# Side-chain changes in a nanobody against a Marinicauda DUF1499 protein

The target is a DUF1499 domain-containing protein from Marinicauda, and the sequence used here may represent one domain of it.

Target sequence: MTDRPFPLDFSSFTPDPKPRTWLVLPSDFEADAEPDETSSWFEADPQTVLEAFIGAGLDDKRTQLVRRDGLQAELMQKSAIFGFRDYITVEAVSSGAGSQLAVYSRAMVGHWDMNVNKKRVRAWLDETVSRIGAQALGSAK

Starting nanobody: QVQLVESGGGLVQVGGSLRLSCVVSGSVSDIIYTGWYRQAPGKRREMVADIFDSGTAFYAGSVKGRFTISRDNAKKTSYLQMNNVKPEDTGVYYCRLRSDDDYWGQGTQVTVSS

Modelled complex:
Amino acid sequence: MTDRPFPLDFSSFTPDPKPRTWLVLPSDFEADAEPDETSSWFEADPQTVLEAFIGAGLDDKRTQLVRRDGLQAELMQKSAIFGFRDYITVEAVSSGAGSQLAVYSRAMVGHWDMNVNKKRVRAWLDETVSRIGAQALGSAK
Amino acid sequence: QVQLVESGGGLVQVGGSLRLSCVVSGSVSDIIYTGWYRQAPGKRREMVADIFDSGTAFYAGSVKGRFTISRDNAKKTSYLQMNNVKPEDTGVYYCRLRSDDDYWGQGTQVTVSS
């Protein structure tokens, strides 16, 4: 049993330093950690975008919803051969008339994840855009 | 133990309407969403609509504005109202219920004739 914090405080947590993670943060989000990628902007309220992301994840193979509270959720995906568990924590954040996402995807074992977490997050974000039905807008004021 | 039974499929003319129903038998806890997926011959199964436990609904772009998903929790039933159908809506429509487990119905055929 691991002690994964939930809810995760995206402003103050320290990501795993091993190269087996992917961190996305909203633009202008004040956080101690440096993100690997800045979130696109979604033309929908935070609950809607969060649920679109949950749906995107649950359409991927071997994925389950572990827990959710408010605007934060945690998903888990098992690897195909050994059943190793990767965890994906997501929070939807209001941004103007829409929303952005904070996403932390990480492997729990191994040193290097062969970019699995990066590929997963980008795939789930692409599907989130599709489910929202609006093109993500970049640097909106 | 858990079964999903679709009904309401059939032949419909272009521009017409159909209402699909999916009745859930058995007990399922912690439902995240229910949905409708479809598969045309030679194509991958695609999401048509999902409705979350919150009541929030999502639609594929190809059906937005024409189809409406809804749910009656007392009857353990989800519905897909299909309006202004087009030939590309032809396919087998599957009900899905997602919890910790992933449940699928056996499908109901919808055929849109011109």

The site comprises a helical stretch of the target from Gln47 to Asp59, a strand carrying Thr63 to Leu65, and another helix bearing Arg131. The nanobody's CDR2 initially lies around target Glu51, while CDR1 and CDR3 meet target Leu58. Numbering runs sequentially along each chain and follows no antibody scheme.

All structures here are modelled, so every effect on binding is a prediction rather than a measurement. Each step changes the template, meaning the best design so far.

## Phe52→Lys

Replacing Phe52 in CDR2 with lysine is predicted to be severely damaging. The phenyl ring rests against target Glu51 and Ile54, whereas the lysine variant cannot be placed reliably on the target. A possible charge pairing with Glu51 apparently does not compensate for the ring's broad nonpolar surface.

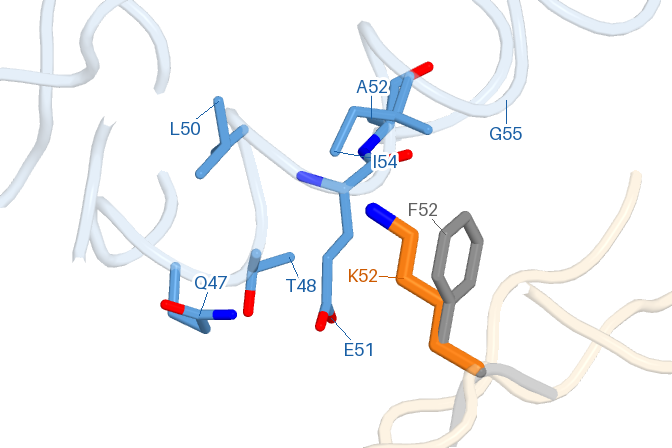
Phe52→Lys laid onto the template's pose near target Glu51 and Ile54, with the old side chain gray, the new one orange and target residues blue. Here and below, any dashes link polar atoms that lie close in one sampled model; the text goes by what most predictions agree on, which may be fewer bonds.

## Thr56→Ile + Asp100→Val

Together, these changes are predicted to be advantageous. In CDR2, Thr56 hydrogen-bonds to target Glu51, while isoleucine instead lies against target Gln47 and Thr48. In CDR3, Asp100 only grazes target Gln64 and Leu65, and valine makes no consistent contact. Added nonpolar contact at the helix is a plausible explanation, but neither change is tested alone. Both enter the template.

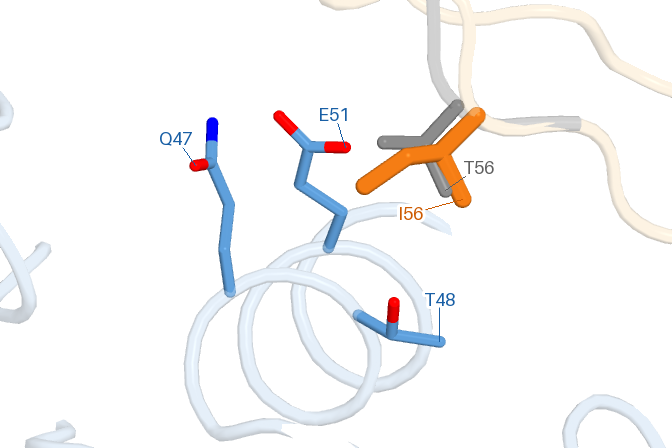
Thr56→Ile beside target Gln47, Thr48 and Glu51.

## Phe58→Gly

Glycine in place of CDR2 Phe58 is predicted to be highly damaging. The ring spans both target helices, touching Thr48, Glu51, Ala52 and Arg131. Without it, no dependable binding arrangement emerges, probably because nothing fills that space.

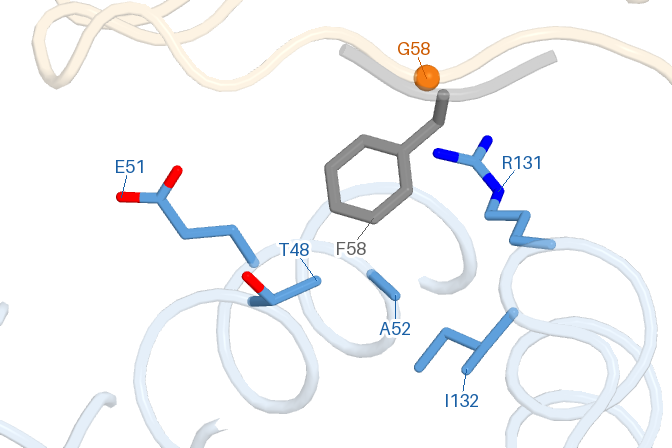
Phe58→Gly with target Thr48, Glu51, Ala52 and Arg131.

## Tyr33→Ile + Ser54→Ala

This combination is predicted to be strongly damaging. Tyr33 in CDR1 sits against target Leu58, but isoleucine only brushes Gly55 and Leu58. In CDR2, alanine lacks the hydroxyl through which Ser54 bonds to target Glu51, leaving faint contact with Gln47 and Glu51. Either loss could account for the result.

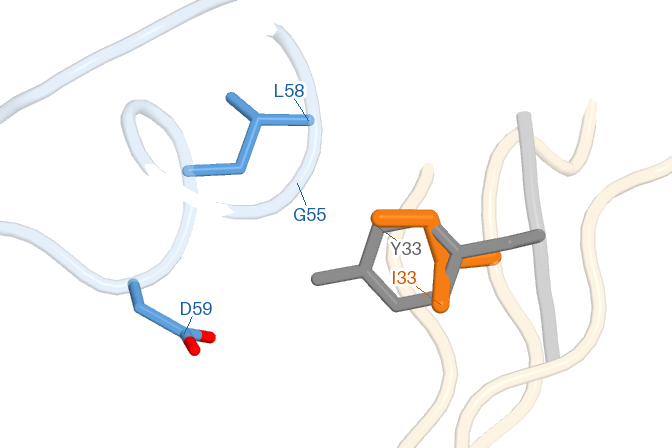
Tyr33→Ile near target Gly55, Leu58 and Asp59.

## Ile31→Tyr

At position 31 of CDR1, tyrosine is predicted to be damaging. Ile31 lightly touches target Arg68, and tyrosine finds no lasting partner. The nanobody also shifts: its Ile32 gains contact with target Arg68 but leaves Leu58, and its framework residues Tyr37 and Met47 lose their packing against target Asp59 and Arg131, respectively. The cost therefore seems indirect, arising from disturbed contacts elsewhere.

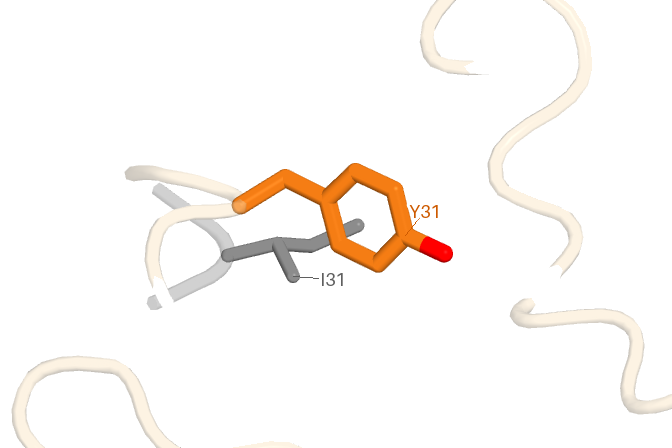
Ile31→Tyr, with no target residue close enough to be drawn.

## Phe52→Leu

The prediction for leucine at nanobody position 52 is severely damaging. The ring's contacts with target Glu51 and Ile54 give way to a complex with no trustworthy orientation. Since leucine is also hydrophobic, the flat shape and size of phenylalanine probably matter too.

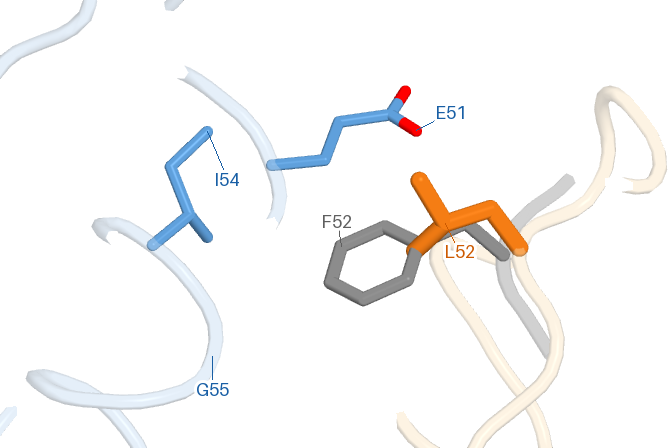
Phe52→Leu laid onto the template's pose beside target Glu51, Ile54 and Gly55.

## Tyr33→Trp

Enlarging the nanobody's Tyr33 to tryptophan is predicted to be very damaging. Both rings lie against target Leu58, although framework Met47 now loses contact with target Arg131. These contacts do not fully explain so large an effect, but aromatic character alone appears insufficient here.

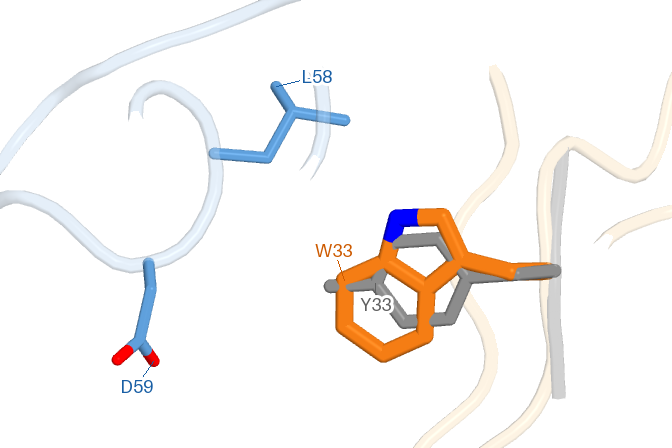
Tyr33→Trp next to target Leu58 and Asp59.

## Ser54→Asn

Asparagine at nanobody position 54 is predicted to be strongly damaging. Serine's hydrogen bond to target Glu51 disappears, and the amide merely skims Gln47 and Glu51. The nanobody's Ile56 also loses contact with target Gln47. Asparagine can donate hydrogen bonds, so this site seems to depend on the geometry of the short hydroxyl side chain.

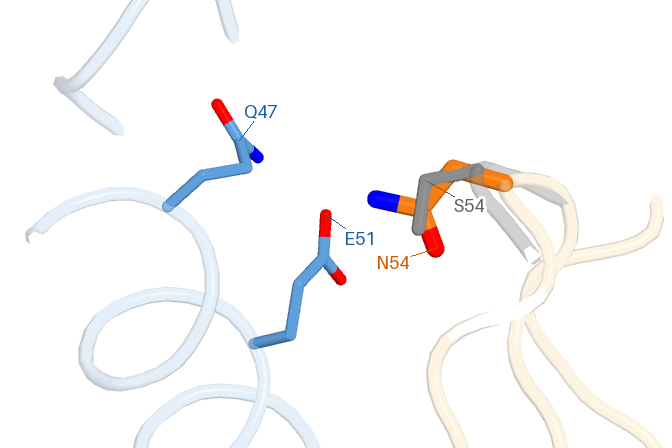
Ser54→Asn near target Gln47 and Glu51.

## Phe52→Ile + Phe58→Ile

Exchanging both CDR2 rings for isoleucine is predicted to be severely damaging. In the template, they jointly cover target Thr48, Glu51, Ala52, Ile54 and Arg131, but the variant's placement is uncertain. Shorter, branched side chains probably cannot cover this surface, though their separate effects are unknown.

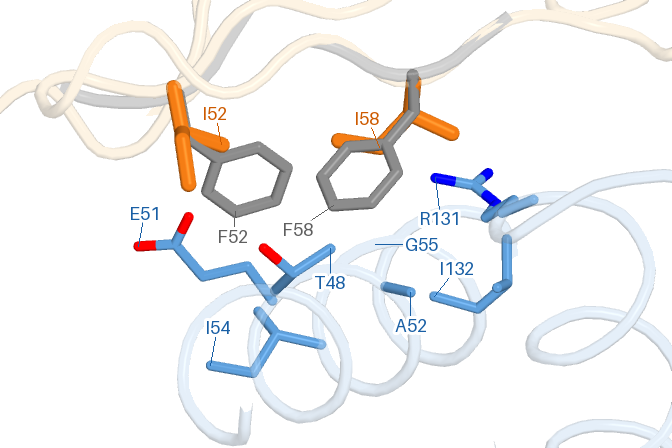
Phe52→Ile + Phe58→Ile laid onto the template's pose, with target Glu51, Ala52, Ile54 and Arg131.

## Phe52→Tyr

Adding a hydroxyl to the nanobody's Phe52 is predicted to be highly damaging. Tyrosine still lies against target Glu51 and forms hydrogen bonds to the backbone of Glu51 and Gly55. However, it no longer packs against target Ile54, the nanobody moves, and its Ile56 parts from target Gln47. The new bonds apparently come at the expense of a better overall fit.

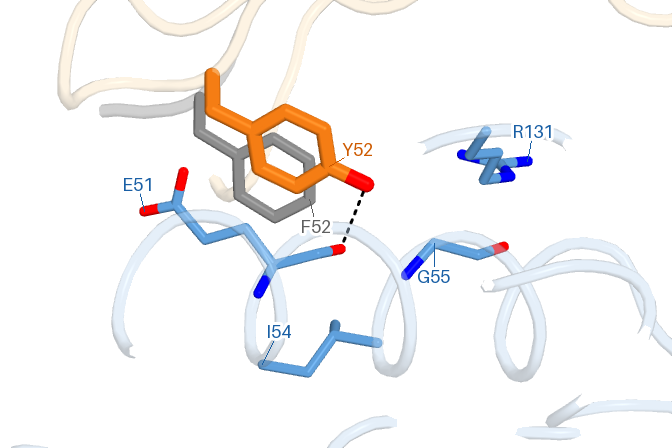
Phe52→Tyr beside target Glu51, Ile54 and Gly55.

## Ile31→Thr + Ser54→Lys

A strongly damaging effect is predicted for this pair. Threonine gives up the marginal contact between nanobody Ile31 and target Arg68. Lysine loses the Ser54 hydrogen bond to target Glu51 and, despite its positive charge, forms no salt bridge, only grazing Gln47. Every Ser54 replacement tried loses that bond, although the threonine may also contribute here.

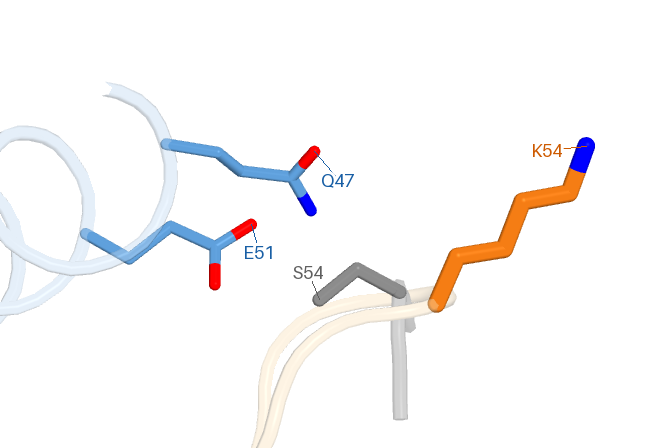
Ser54→Lys near target Gln47 and Glu51.

## Phe58→Gln

Glutamine at nanobody position 58 is predicted to be tolerated, with essentially no change. It drops the ring's packing against target Thr48 and Glu51 but keeps contact with Ala52 and Arg131, adding hydrogen bonds to Arg131 and the Glu51 backbone. A polar side chain that reaches both helices can apparently substitute for the ring. With no clear gain, the template keeps Phe58.

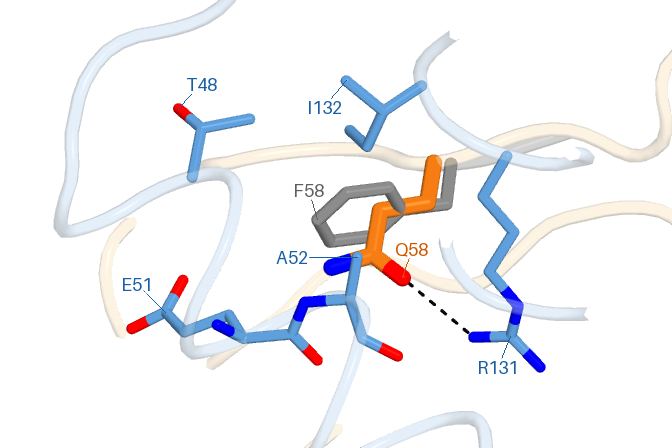
Phe58→Gln with target Thr48, Glu51, Ala52 and Arg131.

## Ala57→Ile

In CDR2, changing Ala57 to isoleucine is predicted to be advantageous. Neither residue touches the target consistently, so contacts do not explain the gain. A β-branched side chain might steady the backbone between the nanobody's Ile56 and Phe58, but that is conjecture. Ile57 joins the template.

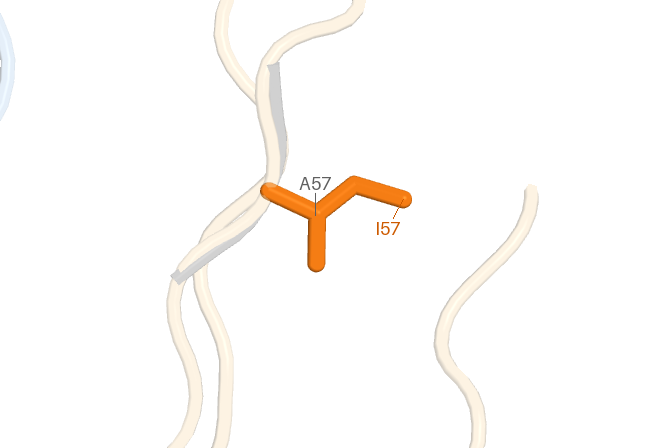
Ala57→Ile, with no target residue near enough to be drawn.

## Phe52→Lys with Ile56, Ile57 and Val100 present

On the updated template, lysine at position 52 is again predicted to be severely damaging. The ring that meets target Glu51 and Ile54 is gone, and the model settles on no reliable arrangement. The accumulated changes do not seem to relieve the dependence on Phe52.

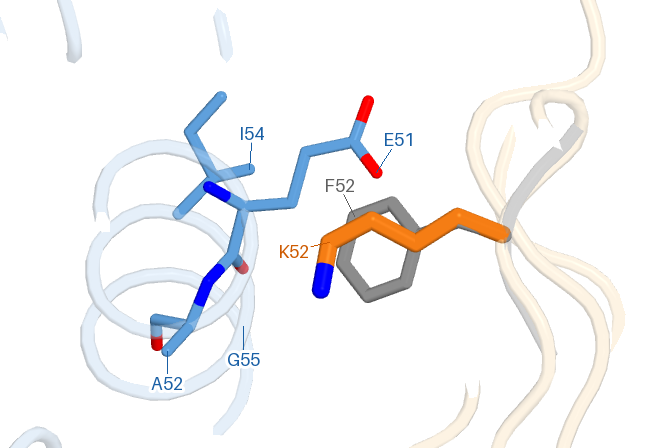
Phe52→Lys laid onto the template's pose near target Glu51, Ala52, Ile54 and Gly55.

## Ile56→Asn + Phe58→Asn

Two asparagines in CDR2 are predicted to be highly damaging. They replace Ile56, which meets target Gln47 and Thr48, and Phe58, which bridges the target helices, and the variant has no well-defined placement. Asparagine is one carbon shorter than the tolerated glutamine and may not span the gap, but the loss of Ile56 could equally be responsible.

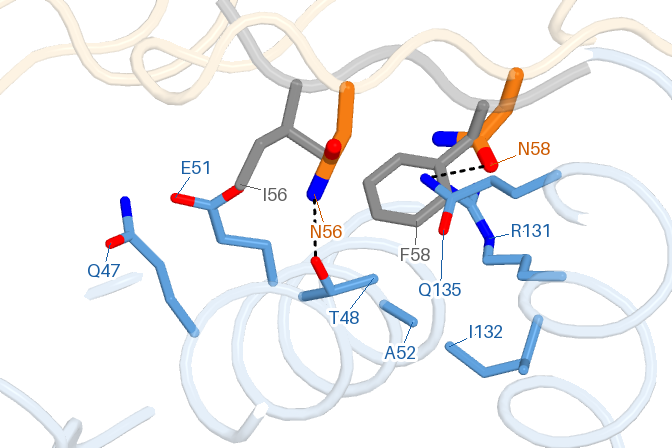
Ile56→Asn + Phe58→Asn with target Gln47, Thr48, Glu51 and Arg131.

## The resulting design and the target's preferences

The best design carries Thr56→Ile + Ala57→Ile + Asp100→Val. It is predicted to be a large improvement on the starting nanobody, and its interface is modelled with confidence.

Final nanobody: QVQLVESGGGLVQVGGSLRLSCVVSGSVSDIIYTGWYRQAPGKRREMVADIFDSGIIFYAGSVKGRFTISRDNAKKTSYLQMNNVKPEDTGVYYCRLRSVDDYWGQGTQVTVSS

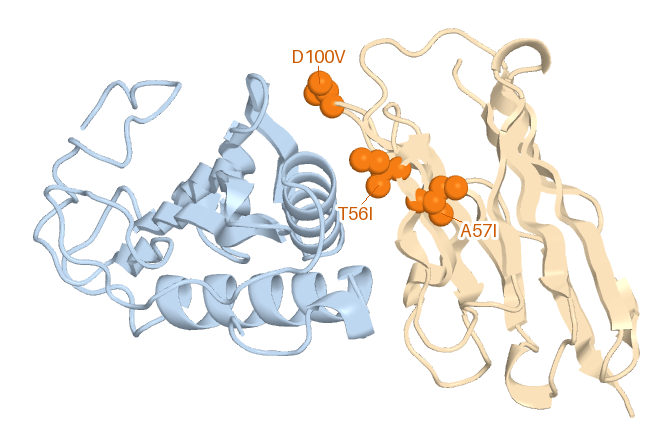
The whole final complex, with the target pale blue, the nanobody pale orange and the side chains that differ from the start as orange spheres.

The predictions favor a CDR2 closely fitted around target Glu51. They call for phenylalanine at nanobody position 52, against target Glu51 and Ile54, and serine at 54, hydrogen-bonded to Glu51. Position 58 suits a side chain that reaches target Ala52 and Arg131, either phenylalanine or glutamine. Isoleucine is favored at 57, and isoleucine at 56 is favored in combination with Val100.

In CDR1, the predictions favor keeping Ile31 and Tyr33, the latter touching target Leu58 and, in the final model, hydrogen-bonding to Asp59. Other contacts persist without being tested directly: nanobody Ile32 and Arg98 meet target Leu58, Tyr37 and Arg96 engage target Asp59, and Asp50 pairs with target Arg131.

The modelled outcomes argue against removing the side chain at nanobody position 58, placing bulkier rings at 31 or 33, or replacing Phe52 or Ser54, even with similar residues or with lysines that might seem to complement target Glu51.